Editing a nanobody against an Actinomycetes DUF732 protein

The target was a DUF732 domain-containing protein from Actinomycetes.

Target sequence: MVKTPPAASPSGVPSAGGPSATAGAGKGIPAKPDAATQAKYLAALAAIDPDIVNTKPDKAVDRGRDQCGSIASFPGDKRKQTDLTNQRFTSPNHPDGFGPEKAAKILDVVHTHLCPTY

Starting nanobody, numbered sequentially along the chain: QVQLVETGGGLVQPGGSLRLSCTASGFDLELFAMNWVRQAPGKGLEWLSGISGLEGTTYYADSVKGRFTISRDNAKNTLYLQMNSLQPDDTAVYFCAKSAGYFSFGILDDDFDYYWGQGTQVTVSS

Backbone model:
Amino acid sequence: MVKTPPAASPSGVPSAGGPSATAGAGKGIPAKPDAATQAKYLAALAAIDPDIVNTKPDKAVDRGRDQCGSIASFPGDKRKQTDLTNQRFTSPNHPDGFGPEKAAKILDVVHTHLCPTY
Amino acid sequence: QVQLVETGGGLVQPGGSLRLSCTASGFDLELFAMNWVRQAPGKGLEWLSGISGLEGTTYYADSVKGRFTISRDNAKNTLYLQMNSLQPDDTAVYFCAKSAGYFSFGILDDDFDYYWGQGTQVTVSS
Repeated sequence: MVKTPPAASPSGVPSAGGPSATAGAGKGIPAKPDAATQAKYLAALAAIDPDIVNTKPDKAVDRGRDQCGSIASFPGDKRKQTDLTNQRFTSPNHPDGFGPEKAAKILDVVHTHLCPTY
Repeated sequence: QVQLVETGGGLVQPGGSLRLSCTASGFDLELFAMNWVRQAPGKGLEWLSGISGLEGTTYYADSVKGRFTISRDNAKNTLYLQMNSLQPDDTAVYFCAKSAGYFSFGILDDDFDYYWGQGTQVTVSS
């Protein structure tokens, strides 16, 4: 199971020096959505389970953009896409994911709002 | 279940080299951003290097750029860190870490979607 935590709490070490991974922008990771799209996306996720967005809406947007990459990588493979969604969307109360039924709903929300052309 | 097992640590003299391995099970390593971090005695975690999912774009902290090389072998589901020109202040426990994303580096994010191995001790001493 289980994450093995480090011996001490993480310090505020910044994400050092790495550029954005937006290079190679085919059907990979889409750009951050505009504010209106983001609001609709987050509301749709919260309707599935509020714990998906909780107090970390920016994380929920990032995980959705990541899942768009999975949709592009496994076109037509809804089972694989759903499994990856369950691995990408977690919370402190759902460390192993929200389960396949909610993950399938999350996947549909991601596709509809963040990468509809994928 | 997700598991990460680091190996390859040990005692090395200054100027020496080590290659760390991190074997993953329970997930396809290629589909997630993978990271190396370390924790020196009495210090917080320091992010060292990352490799993005799919494309495999590599990133390095300034402190290790030019000395350390991250790589992966997707067929073996294994992440590597080649460490050259080691100095005493590289002494630390080294961890690999899985992110839930294709592109998510560092440890500024305290989300529970990061998985950590047990760590492997690297000691650089004469």

All structures and binding outcomes here were predicted by computation, and none came from an assay.

The first variant combined G101→D, L108→S and F112→A in CDR3, and its predicted effect was negative. F112 had rested against target P92, with a backbone hydrogen bond to target K3, while G101 had grazed target R63, D66 and R88. L108 had no lasting contact. The variant could not be placed reliably on the target, so the lost ring and an acid near target D66 were only possible causes.

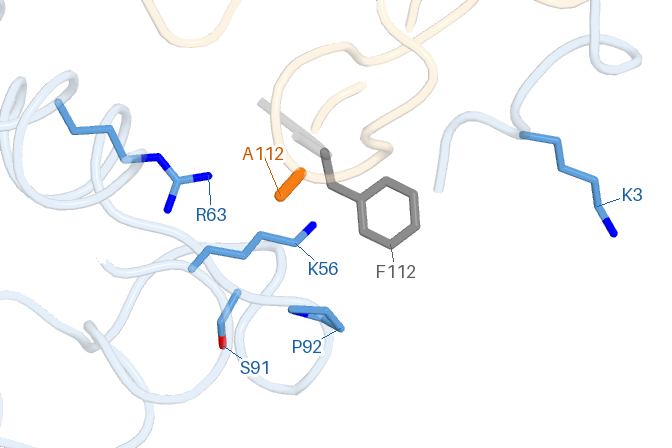
F112→A is shown near target K3, S91 and P92, with the old side chain gray, the new one orange and target residues blue. These views use one predicted model apiece and draw its polar contacts as dashes; the text goes by what most predictions agree on, which may be fewer bonds.

F32→L in CDR1 with E55→G in CDR2 was computed to be unfavorable against the starting design. F32 had lain against target L84, Q87 and R88, whereas E55 had no consistent partner. Leucine may have covered that helical surface less well than a flat ring, but the variant had no dependable pose and the edits were not separated.

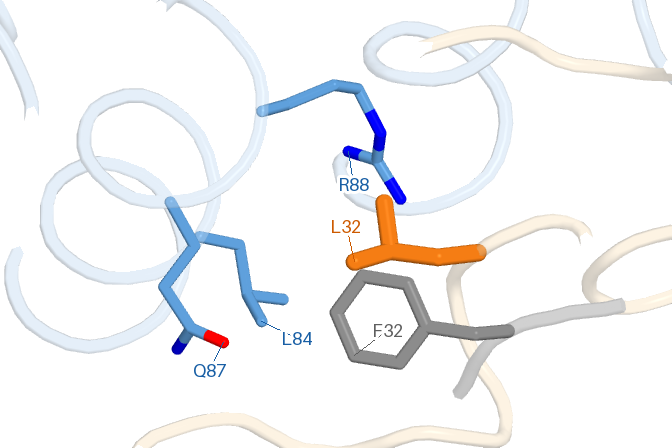
F32→L is shown beside target L84, Q87 and R88.

Y102→Q, alone in CDR3, was predicted to boost binding and became the running best. The tyrosine had touched target I29, D66, G69 and R88 and hydrogen-bonded to target S70 and R88. Glutamine instead sat against target D66 and bonded to it through the backbone, while the nanobody shifted and its Q1 stopped packing against target M1. The lost contacts did not explain a gain, though a slimmer side chain may have let the loop settle better.

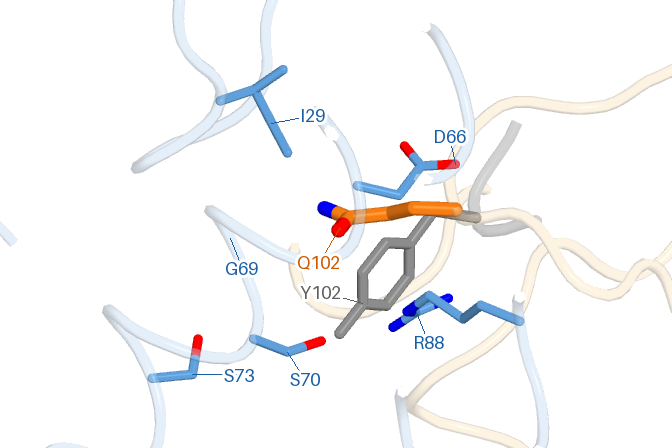
Y102→Q is shown among target I29, D66, G69, S70 and R88.

With L31→S, E55→F and D111→A, one in each CDR, predicted affinity was much lower. In the running best, L31 had nestled against target F74 and L84, E55 had hydrogen-bonded to the backbone of target K27, and D111 had formed a salt bridge with target K59. The edits thus put both hydrophobic and polar contacts at risk, but no trustworthy pose showed which were lost.

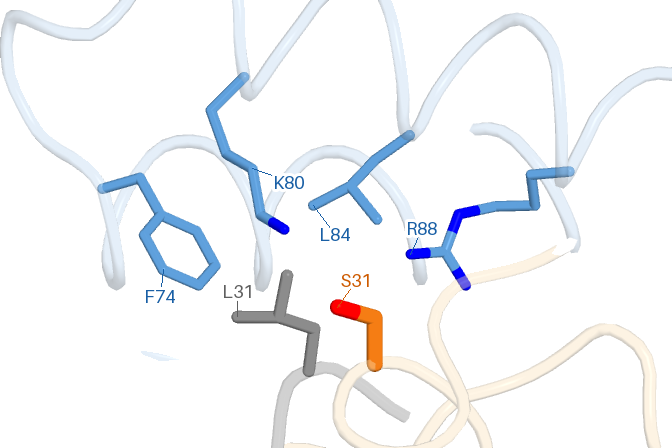
L31→S is shown with target F74, K80, L84 and R88.

D110→L in CDR3 was predicted to diminish binding. The aspartate had made a salt bridge with target K56, whereas leucine only brushed target K59. Since this was the sole edit, the likely cost was trading a charge pair for a hydrophobic group with little to rest on.

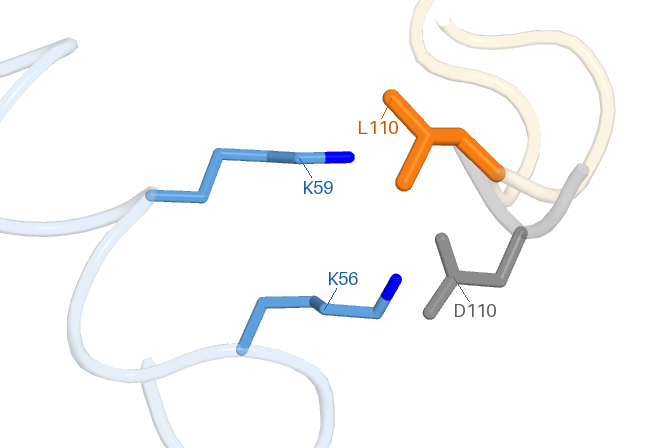
D110→L is shown near target K56 and K59.

Y59→H in CDR2, with F112→R and D113→L in CDR3, was predicted to be severely damaging. Y59 had contacted target P19, F112 had covered target T90, S91 and P92, and D113 had paired with target K59 and R63. Removing an acid and adding a base beside those positive residues plausibly spoiled the charge match, although the variant's placement was too uncertain to confirm it.

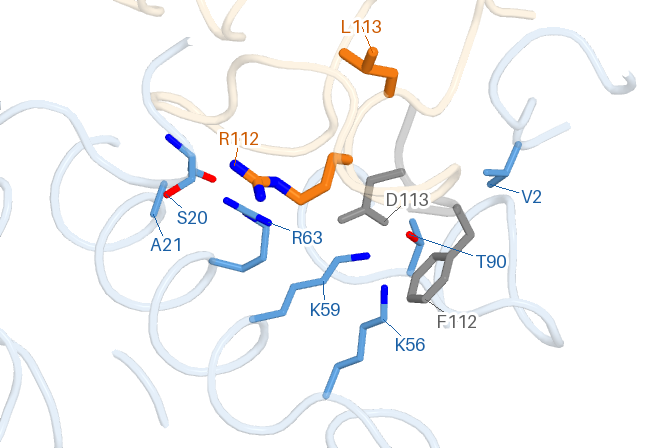
F112→R and D113→L are shown near target K56, K59, R63 and T90, with the variant laid onto the earlier pose.

G101→Q with F103→Y in CDR3 was computed to be favorable, and both joined Q102 in the running best. Where glycine had hardly reached the target, Q101 hydrogen-bonded to target K59 and leaned on target R63 and D66. Y103 kept the ring's contacts with target G26 and I29, adding a hydrogen bond to the backbone of target K27 and another from its own backbone to target D66. These polar gains apparently outweighed the packing lost as the pose moved, including L31 on target F74 and Y59 on target P19. Neither edit could be credited alone.

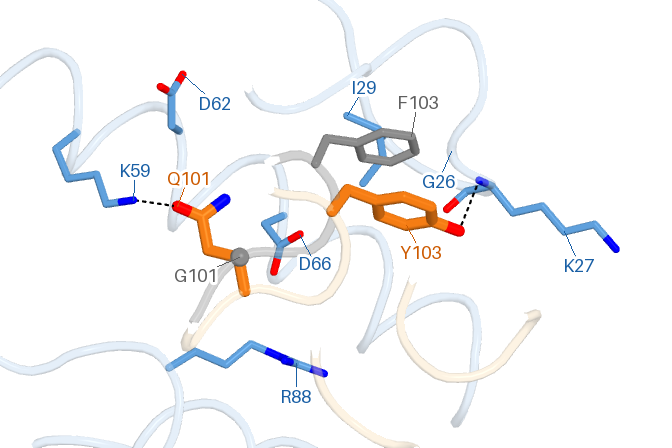
F103→Y and G101→Q are shown among target G26, K27, I29, K59 and D66.

For A100→D, Y103→N and Y115→F, all in CDR3, the predicted effect was strongly negative. A100 had touched target R88 and bonded to it through the backbone. D100 instead paired with target K59 and R63, while the nanobody's D113 lost its bridge to that arginine. N103 gave up the tyrosine's hydrogen bonds and most of its packing, and F115 settled against target V2 and K3. The new salt bridges may have partly displaced an existing one rather than adding to it.

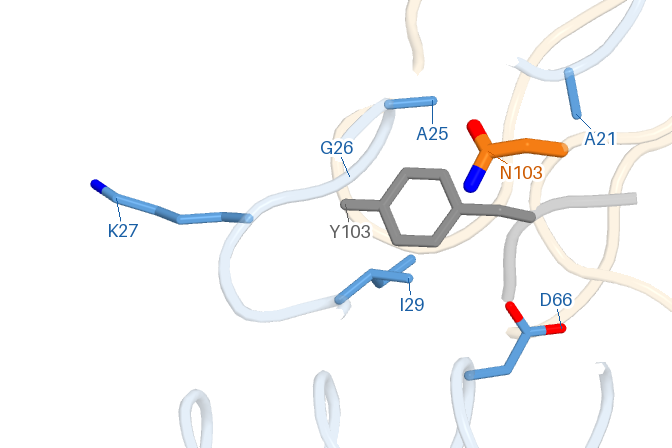
Y103→N is shown with target A25, G26, K27, I29 and D66.

Q102→Y, restoring the original CDR3 residue, was predicted to diminish binding sharply. Q102 had made just a backbone hydrogen bond to target D66, yet with tyrosine no reliable binding pose emerged. This agreed with the earlier preference for glutamine, and suggested that the ring was even harder to accommodate between Q101 and Y103 in the edited loop.

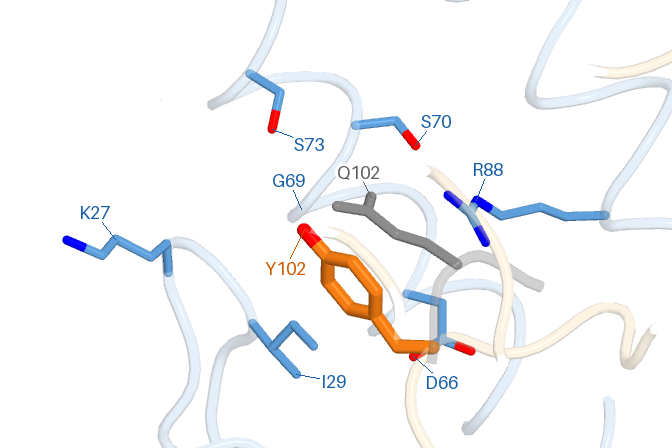
Q102→Y is shown among target I29, D66, G69, S70 and R88.

L31→F in CDR1 with Q101→R in CDR3 gave lower predicted affinity. F31 kept the contact with target L84 and also reached target F74, but lacked the leucine's backbone bond to target R88. R101 exchanged the hydrogen bond to target K59 for salt bridges with target D62 and D66, close to the like charge of target R65. The pose shifted, Y103 lost its hydrogen bonds, and the nanobody's L54 left target F74. Those costs may have exceeded the gains.

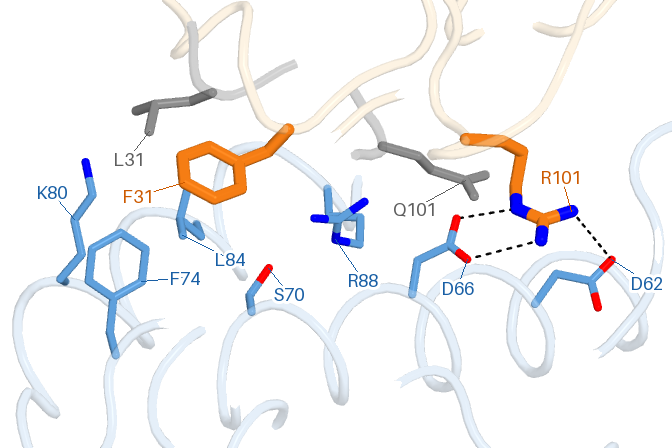
Q101→R and L31→F are shown with target D62, D66, F74 and L84.

G106→M with F112→L in CDR3 was computed to be unfavorable. Position 106 made no persistent contact with either residue in place. F112 had spanned target K56, R63, T90, S91 and P92, of which leucine retained only the proline. The smaller footprint seemed the likelier cause, despite a new bridge from D111 to target R63, although replacing glycine could also have constrained the loop.

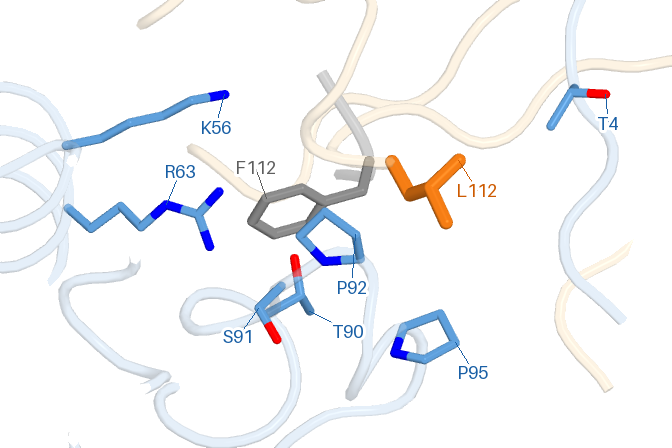
F112→L is shown beside target K56, R63, T90, S91 and P92.

L31→F and Q101→R, now accompanied by A100→Y in CDR3, were predicted to be advantageous, and all three entered the running best. Y100 gave up alanine's contacts with target R88 to lie along target K59, D62 and R63, hydrogen-bonding to the aspartate. R101 again bridged target D62 and D66, and Y103 again lost its hydrogen bonds. F31 met target F74, K80 and L84, this time keeping the backbone bond to target R88. Only A100→Y distinguished this variant from the earlier pair, so it made the difference in this background, perhaps by filling space along the helix that alanine could not reach.

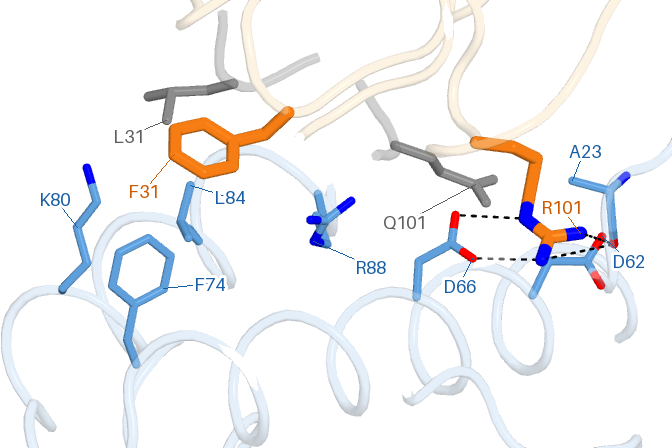
Q101→R and L31→F are shown with target D62, D66, F74, K80, L84 and R88.

F112→H in CDR3 was predicted to be tolerated, with essentially no change, and the running best kept phenylalanine. F112 had contacted target T90, S91 and P92, while histidine, in a shifted pose, touched only the proline. Leucine had kept that same contact, so contacts alone did not explain the tolerance. A flat aromatic ring may have been what mattered.

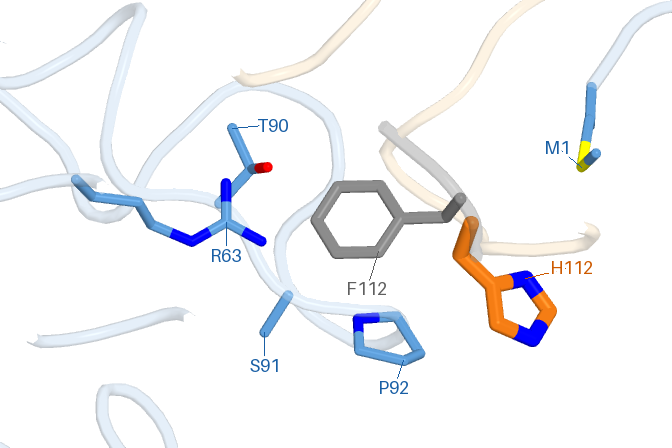
F112→H is shown near target R63, T90, S91 and P92.

With F27→S and F32→Q in CDR1 and D113→Q in CDR3, predicted affinity was far lower. Position 27 only skimmed target Q87 before and after. Q32 largely lost the ring's packing against target Q87 and R88, and Q113 traded the salt bridge with target R63 for a contact with target V2. New bridges from D110 to target K56 and K59 evidently did not compensate. Either loss could have been responsible, as could a change in the shape of CDR1.

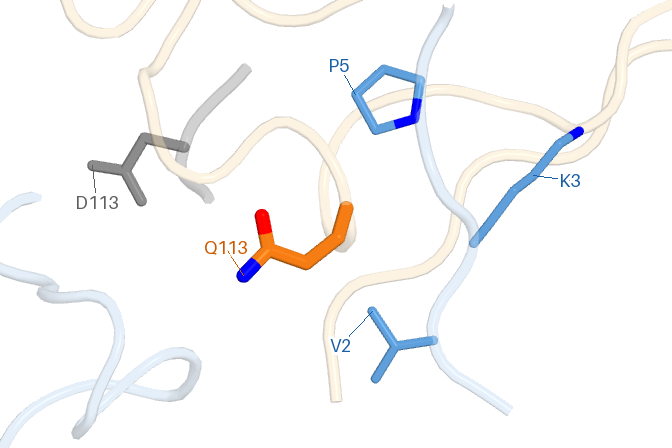
D113→Q is shown near target V2, K3 and P5, with the old binder laid onto the new pose.

Y100→D with Q102→R in CDR3 had a negative predicted effect. D100 paired with target R63 and made a backbone bond to target R88, but surrendered the tyrosine's contacts with target K59 and D62. R102 preserved glutamine's contacts with target I29 and D66 and also reached target G26 and K27. Elsewhere, the nanobody's Q1 lost its bond to target D96. The missing tyrosine was a plausible cause, though the edits were not tested apart.

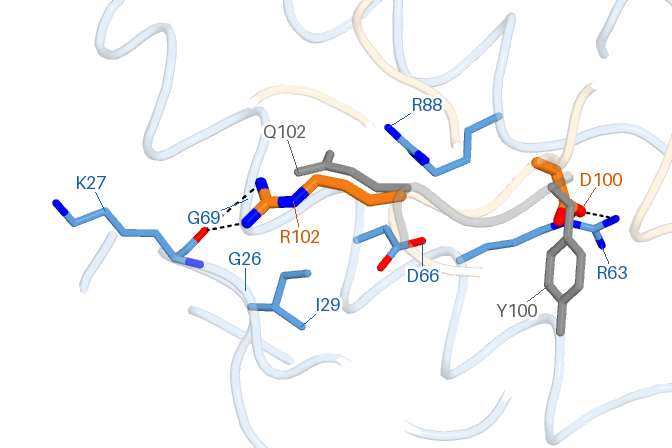
Q102→R and Y100→D are shown among target G26, K27, I29, R63, D66 and R88.

The best design overall carried L31→F, A100→Y, G101→R, Y102→Q and F103→Y. It had a confidently modelled interface and was predicted to bind far better than the start.

Final sequence: QVQLVETGGGLVQPGGSLRLSCTASGFDLEFFAMNWVRQAPGKGLEWLSGISGLEGTTYYADSVKGRFTISRDNAKNTLYLQMNSLQPDDTAVYFCAKSYRQYSFGILDDDFDYYWGQGTQVTVSS

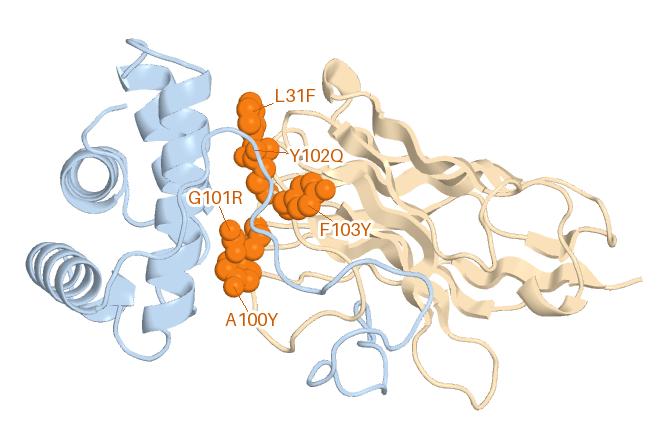
The whole final complex is shown with the target pale blue, the nanobody pale orange and side chains that differ from the start as orange spheres.

Taken together, the predictions favored a CDR3 matched to the mixed charges of the target helix from K59 to D66. That meant tyrosine at nanobody position 100 lying along the helix and, in its company, arginine at 101 facing target D62 and D66, with acids at 111 and 113 facing target K59 and R63. Glutamine was preferred to tyrosine at 102. Tyrosine at 103 was carried along, although its hydrogen bonds did not survive. Around this core, the favored design used aromatic rings: F31 and F32 against target F74, L84, Q87 and R88, and F112 against the target's T90 to P92 loop, where histidine also served.

The predictions argued most directly against tyrosine at nanobody position 102 and against replacing the acid at 110 with leucine. Variants with aspartate at 100, a non-aromatic residue at 32, 103 or 112, or no acid at 113 were also disfavored, but those edits always came with others, so their individual costs remained uncertain.